The target is a globin domain-containing protein.

Target sequence: MDKVLLKESFERISRQKEAFAATFYQRLQEKCPHLLPFFANVDIKRQQTSLMATLAVLVRGIEQGDDLSPIFRKLGRVHHERHIRAEHYPDFGSTLMETLAQFDPEWTREHREAWAAALDQCVRGMMESYDPGATVYRVQISGVRTRRDSLPVS

Starting binder sequence: DDDDDDDEAEEKLFEILEIIPNVAKAVEDKDEKEQIELVKKKAKYIKKQLKDLLDKIDDEDMKKFIRYFVEAFIDFQFQENPKLKDIFLKEVFG

Co-folded model of the target and the binder:
């Protein structure tokens, strides 16, 4: 993973962090209306703060070489307790990737690959918090769910 | 899980996190002395709020999670001003 590309991309996006965060949630609402109930009682400014704080944690941890698994495991537990399921992560992830590309004027295939790898690390850590017993139960009823793209903090 | 009152802790964490961008914006129209004074004042407030929050938490991994989020967000919000960033982090975590 190219840590320098990731950090520089985040710095450029961060110059428009309010517009970026607002655009992400607008796009998510338009593309993934089935996710709206997860935001029904949450202040929009808090959601935007949570998104930017989570991205800051991800980018910083990768730059520093920190083990982020415990942090994202806790984040995944919060999502699981709020009934966010593994199948919801691809919609958040694809929407986030589109919005990153929109707000980084230097966006390239290498930036996509760096961000995708970073987001996969986040989602992988979050999926470690999901109960294997509960997952097996869902597999018997709803099919296999394992992981995909990362989600913002809700 | 055994703590459904995590909503109170989460609310407190978000209150702490929201102060940081407010400080970053407030220093934009101040001279260097005023910037340093404001950052120190707000960092001391955050230090106290963070201590109060962490003292109510028994889970050491959750404490590390909260500290990491606060540190990363200060770093992010002050990335263009390393001097104020270093002062902020030292006052909160020092």
């Amino acid at each position: 993973m190219d840590k320098v590309l990731l950090k520089e991309s985040f710095e450029r996006i961060s110059r428009q962090k309010e517009a970026f965060a607002a655009t992400f949630y607008q796009r998510l609402q338009e593309k993934c209306p089935h996710l709206l109930p997860f935001f029904a009682n949450v202040d929009i400014k808090r959601q935007q703060t949570s998104l930017m704080a989570t991205l800051a944690v991800l980018v910083r941890g990768i730059e520093q070489g920190d083990d982020l698994s415990p942090i994202f495991r806790k984040l995944g537990r919060v999502h699981h307790e709020r009934h966010i399921r593994a199948e919801h992560y691809p919609d958040f992830g694809s929407t986030l990737m589109e919005t990153l590309a929109q707000f980084d004027p230097e966006w390239t295939r290498e930036h996509r690959e760096a961000w995708a790898a970073a987001l996969d690390q986040c989602v992988r850590g979050m999926m470690e918090s999901y109960d294997p017993g509960a997952t097996v139960y869902r597999v018997q009823i709803s099919g296999v769910r394992t992981r995909r793209d990362s989600l913002p903090v809700s | 899980d055994d703590d459904d009152d995590d909503d109170e802790a989460e609310e407190k964490l978000f209150e702490i996190l929201e102060i940081i961008p407010n400080v970053a914006k407030a220093v934009e129209d101040k001279d260097e002395k005023e910037q340093i004074e404001l950052v120190k004042k707000k960092a001391k407030y955050i230090k106290k709020q963070l201590k109060d929050l962490l003292d109510k938490i028994d889970d050491e991994d959750m404490k590390k999670f909260i500290r990491y989020f606060v540190e990363a967000f200060i770093d992010f919000q002050f990335q263009e001003n390393p001097k104020l960033k270093d002062i902020f982090l030292k006052e909160v975590f020092g």

All structures and changes in binding described here come from computation, not experiment.

## Design 1: D1T/E71K

The starting binder is the first reference. Its D1 makes no lasting target contact, while E71, in helix 3, forms a salt bridge with target R60. With D1T/E71K, predicted binding is weaker. K71 still lies against R60, but a favorable charge pair has become two positive charges, which probably explains the loss.

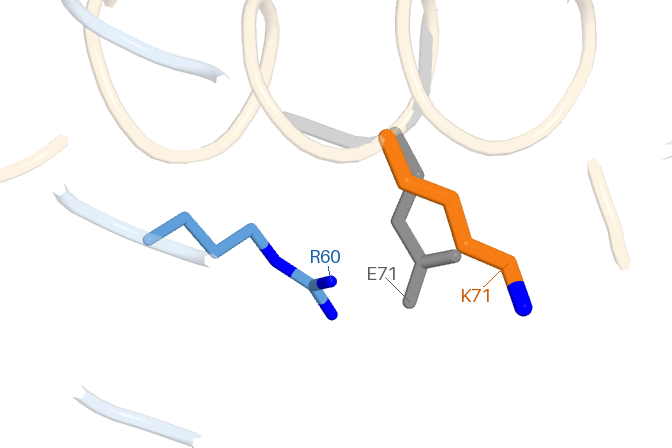
E71K beside target R60, with the old side chain in gray, the new one in orange and the target in blue. Dashes in these pictures mark polar contacts in a single prediction; some don't hold up in repeat predictions, and the text doesn't count them.

## Design 2: F14E/F65D

These edits put acids in place of F14, which rests on target R46 and S50, and F65, which rests on target I71 and K74. Computed binding goes down sharply, and no reliable bound structure emerges. Burying a charge beside the nonpolar I71 could be costly, although the two edits cannot be separated.

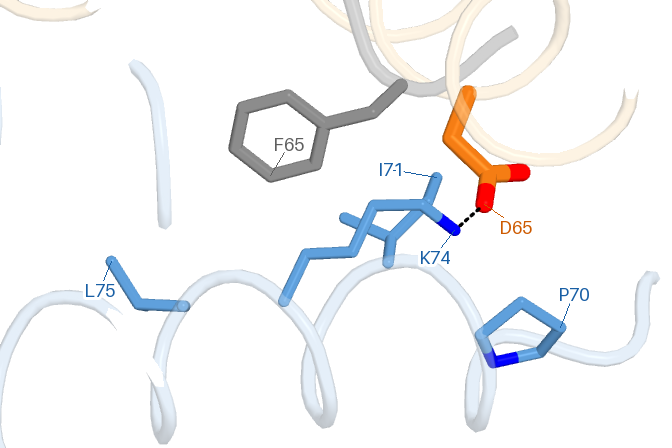
F65D with target P70, I71, K74 and L75.

## Design 3: E11W/F14D

Both binder positions meet target R46, E11 through a salt bridge and F14 through packing. The design is a poorer predicted binder. D14 takes over the salt bridge, W11 finds no stable partner, and the binder shifts. Bridges to target K74 and R82 break, apparently outweighing a new one to target D66.

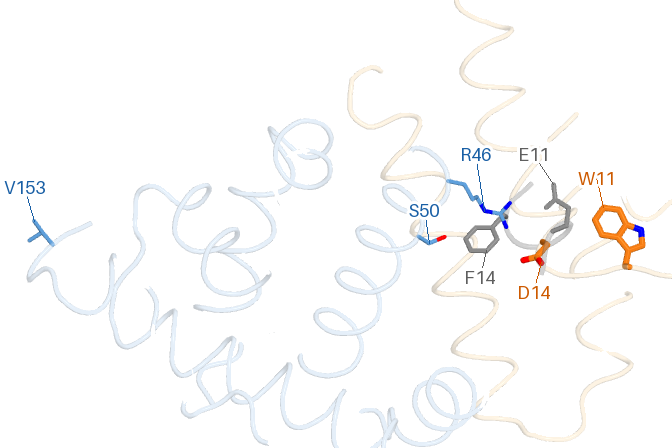
E11W/F14D near target R46 and S50.

## Design 4: E10P/F73L

Binder E10 pairs with target R82, and binder F73 covers target T49, M52 and A53. After the edits, the modelled interaction gets much weaker, leaving the binder's placement uncertain. Proline lacks a backbone NH and may disturb helix 1, while leucine may leave part of the ring's space unfilled.

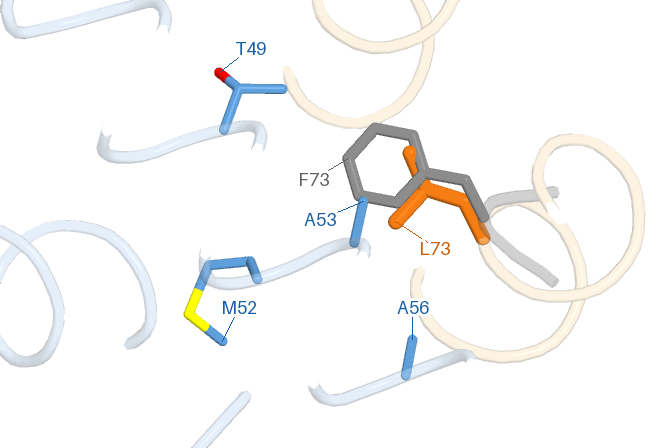
F73L with target T49, M52, A53 and A56.

## Design 5: D1F/F76R

Binder D1 is free of the target, whereas F76 nestles among target F10, S14, K17, M52 and A56. This design is predicted to bind far more weakly, with no dependable arrangement of the complex. A plausible cause is that arginine brings charge into a largely nonpolar pocket already bordered by a lysine.

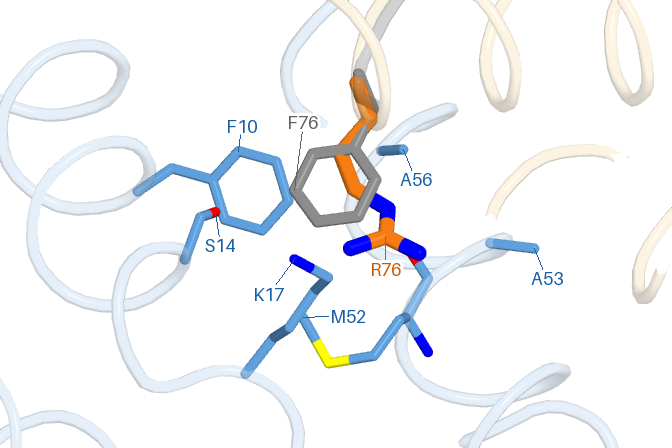
F76R laid onto the reference pose, among target F10, S14, K17, M52 and A56.

## Design 6: E10D/E11R

In the reference, binder E10 and E11 form salt bridges with target R82 and R46, respectively. Computed binding goes down when both are replaced. The shorter D10 loses R82 and only grazes R46, and R11 puts a like charge near R46. Either change could account for the decline.

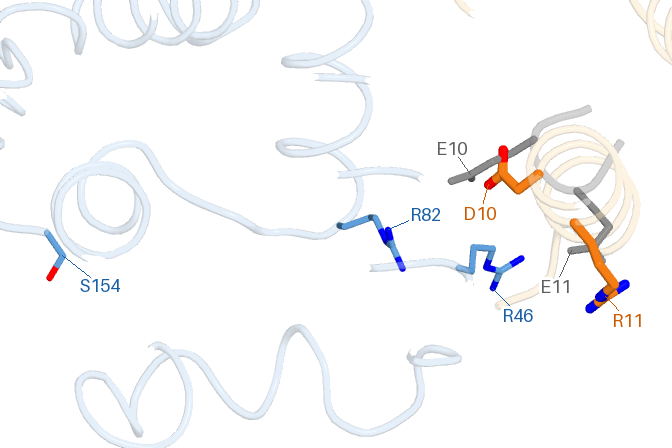
E10D/E11R near target R46 and R82.

## Design 7: F14K/F73A

Two binder rings are replaced: F14, against target R46 and S50, and F73, against target T49, M52 and A53. The result is a much poorer predicted binder whose contacts cannot be assigned with confidence. Alanine probably leaves a gap, and lysine may be repelled by R46.

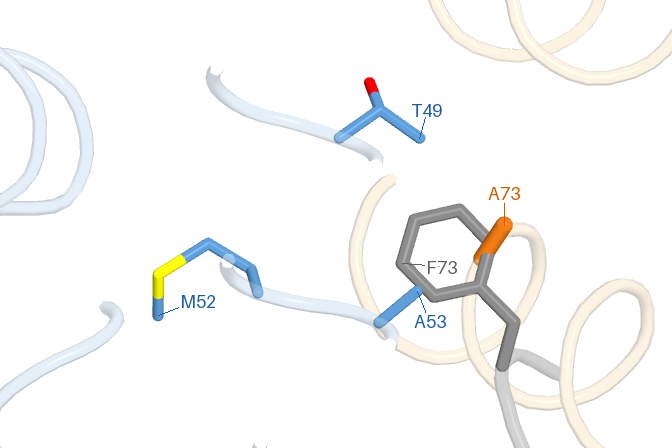
F73A with target T49, M52 and A53.

## Design 8: Y68A/A72H

Binder Y68 lies against target V57, L68 and I71 and hydrogen-bonds to R60, D66 and the G61 backbone. One turn along the binder helix, A72 also touches V57. Predicted binding is far weaker with Y68A/A72H, and no convincing complex forms. Losing the tyrosine's contacts or crowding a histidine into an alanine's space could be responsible.

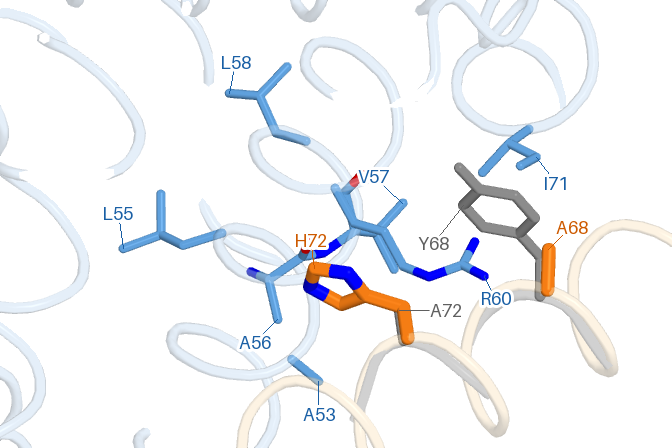
Y68A/A72H laid onto the reference pose, near target A56, V57, R60 and I71.

## Design 9: D1E/A72W

Here the edits fall on the binder's noncontacting D1 and on A72, which faces target V57. Computed binding goes down steeply, without a trustworthy pose. Because Y68 is intact and position 1 lies outside the interface, the likeliest reading is that position 72 has no room for bulk.

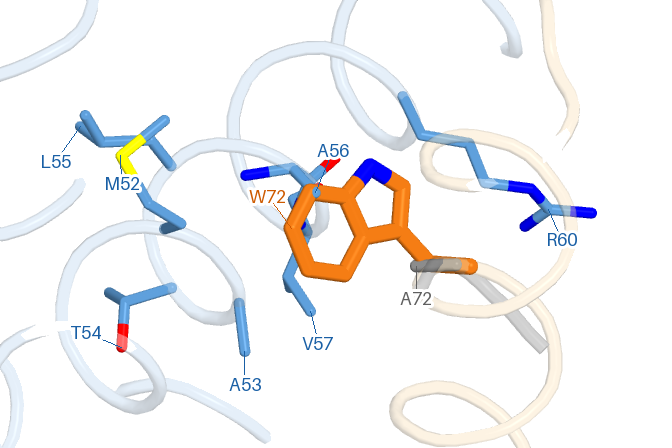
A72W laid onto the reference pose, against target A53, A56, V57 and R60.

## Design 10: E18D/Q79T

Binder E18 leans on target T49, and Q79, in a binder loop, just brushes target E11 and S14. The modelled interaction gets weaker. Yet D18 gains a hydrogen bond to T49, and T79 settles against target E11, so the contacts do not explain the result.

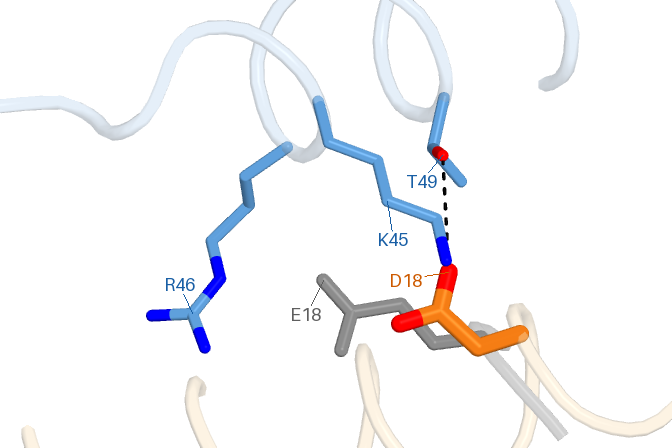
E18D with target K45, R46 and T49.

## Design 11: K64L/Q79I

The reference is still the starting binder, in which K64 has no regular target partner and Q79 only skims target E11 and S14. K64L/Q79I is predicted to bind much more tightly and becomes the reference.

L64 now meets target P70 and I71, I79 rests on target E11, and binder F65 also reaches target L75. Leucine plausibly extends the nonpolar face of helix 3. Isoleucine may help too, although threonine reached the same partner in a poorer design, and neither edit is tested alone.

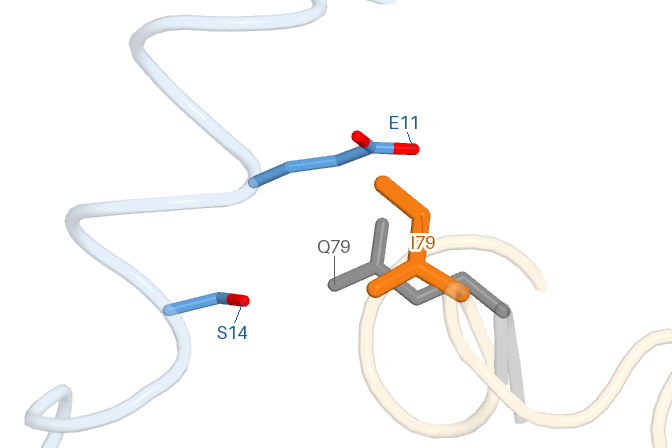
Q79I beside target E11 and S14.

## Design 12: E10Y/F65L

Binder E10 holds a salt bridge to target R82, while F65 contacts target I71, K74 and L75. Computed binding goes up, and both edits are carried forward.

Y10 lies across target L75, V78 and R82, and L65 keeps the phenylalanine's partners. Binder D7 and E11 now pair with R82. The design thus seems to add nonpolar packing while neighboring acids take over the charge pairing.

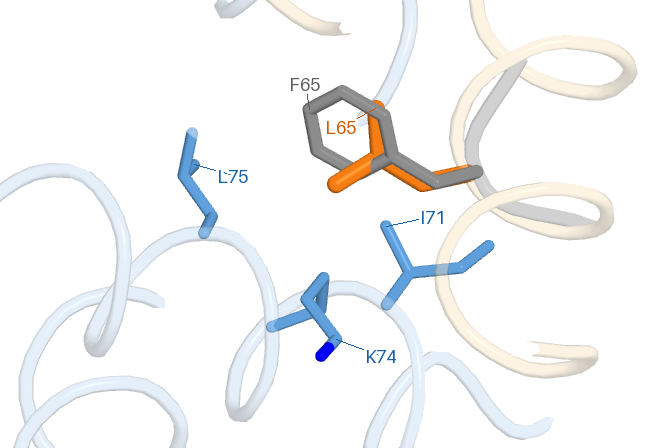
F65L with target I71, K74 and L75.

## Design 13: L17Y/E80Y

Tyrosines replace binder L17, in light contact with target T49 and A53, and binder E80, which forms a salt bridge with target R15. Predicted binding is much weaker. Y17 meets T49, and Y80 hydrogen-bonds to R15 and the backbone of target E11. These gains apparently cannot repay the lost R15 bridge, together with those from binder D6 and D7 to target K74 and R82.

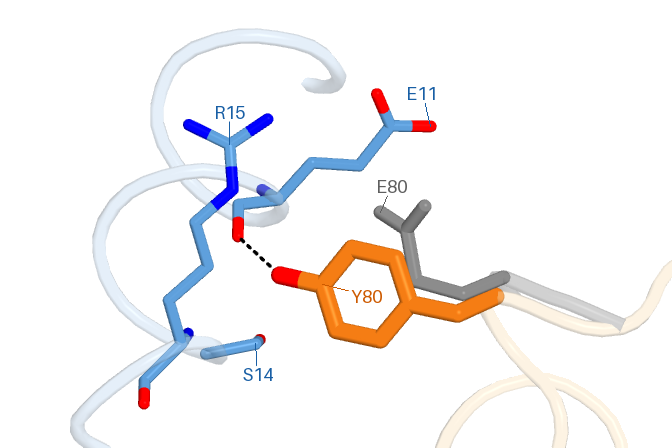
E80Y with target E11, S14 and R15.

## Design 14: Y10I/L65Y

Binder Y10 spans target L75, V78 and R82, and L65 sits against target I71, K74 and L75. Editing both leaves predicted binding about the same, so the reference stands. I10 keeps only V78, while Y65 retains the leucine's partners. Position 65 appears to tolerate several large uncharged residues, though opposing effects of the two edits could cancel.

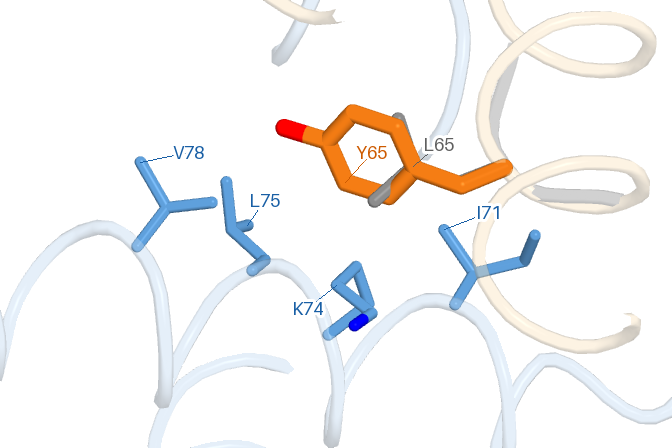
L65Y with target I71, K74, L75 and V78.

## Design 15: D4Y/F14Q

Binder D4 lies near the like-charged target E81, and F14 covers target R46, T49 and S50. D4Y/F14Q is a better predicted binder and becomes the reference.

Y4 makes no persistent contact, while Q14 stays against R46 and hydrogen-bonds to S50. Relief of repulsion, the new hydrogen bond or both may outweigh the loss of binder E11's salt bridges. A ring at position 14 appears dispensable.

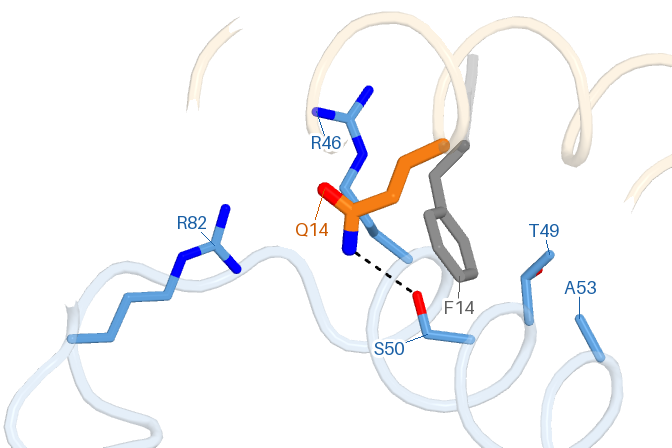
F14Q near target R46, T49 and S50.

## Design 16: M62W/F69E

Binder M62 touches target K74, and F69 fits against target A53, T54, V57 and L75. With these edits the modelled interaction gets far weaker. W62 adds contact with target V78, but E69 keeps only V57, and binder Q14 loses its hydrogen bond. An acid on this mostly nonpolar surface is the more probable cause.

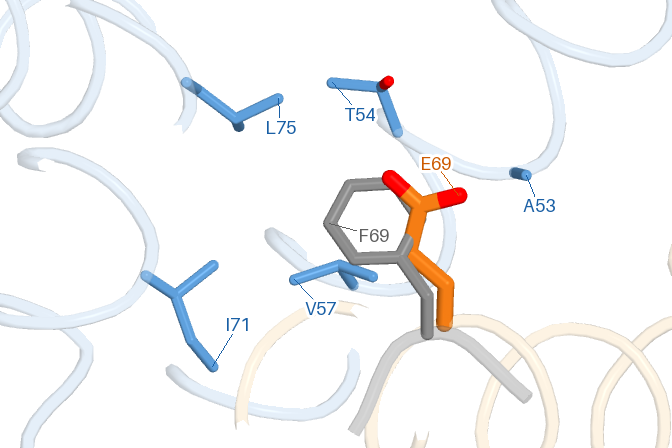
F69E with target A53, T54, V57, I71 and L75.

## Design 17: D7L/Y68A

Binder D7 pairs with target R82. Binder Y68 contacts target V57, R60, L68 and I71 and hydrogen-bonds to D66 and the G61 backbone. Computed binding is essentially unchanged by D7L/Y68A, and the reference is kept.

A68 scarcely reaches V57 and I71, while L7 lies along R82 and binder E11 regains its bridge to that arginine. Either these gains compensate, or Y68 matters less than its contacts suggest. This also points toward A72H as the larger problem in design 8.

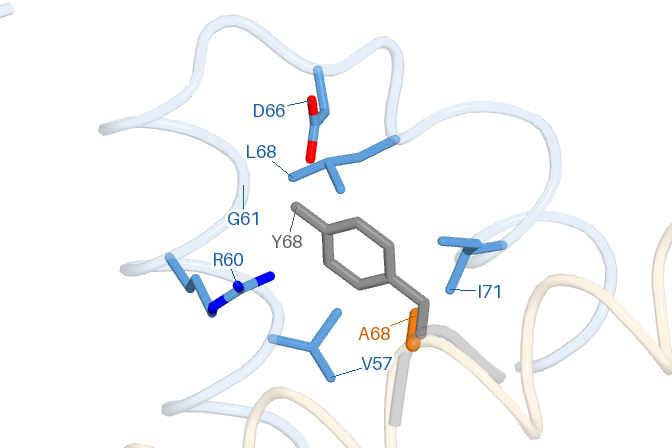
Y68A with target V57, R60, G61, D66, L68 and I71.

## What the target asks of a binder

The best design is design 15, which carries D4Y/E10Y/F14Q/K64L/F65L/Q79I and is predicted to bind far more tightly than the start.

Final sequence: DDDYDDDEAYEKLQEILEIIPNVAKAVEDKDEKEQIELVKKKAKYIKKQLKDLLDKIDDEDMKLLIRYFVEAFIDFQFIENPKLKDIFLKEVFG

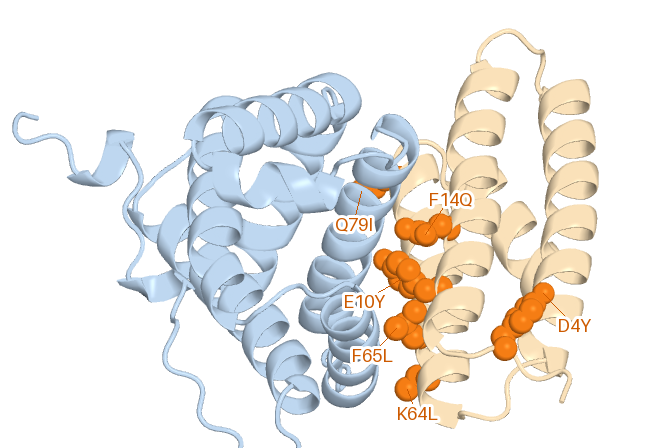
The final complex, with the target in pale blue, the binder in pale orange and side chains that differ from the start as orange spheres.

The predictions favor a nonpolar face on binder helix 3, laid over target M52, A53, A56, V57, P70, I71 and L75. That means leucine at 64, a large uncharged residue at 65, phenylalanines at 69, 73 and 76, and a small residue at 72. Y68 fits well but may be replaceable. Around this core, they favor a sizable packing residue at binder position 10, glutamine at 14 and isoleucine at 79. Acids at binder positions 18, 71 and 80 suit target R46, R60 and R15, respectively.

The predictions disfavor charges at binder positions 14, 65, 69 and 76, bulk at 72, smaller residues at 73, proline in helix 1 and positive charges facing the target's arginines. Because the edits come in pairs, each of these preferences remains an inference.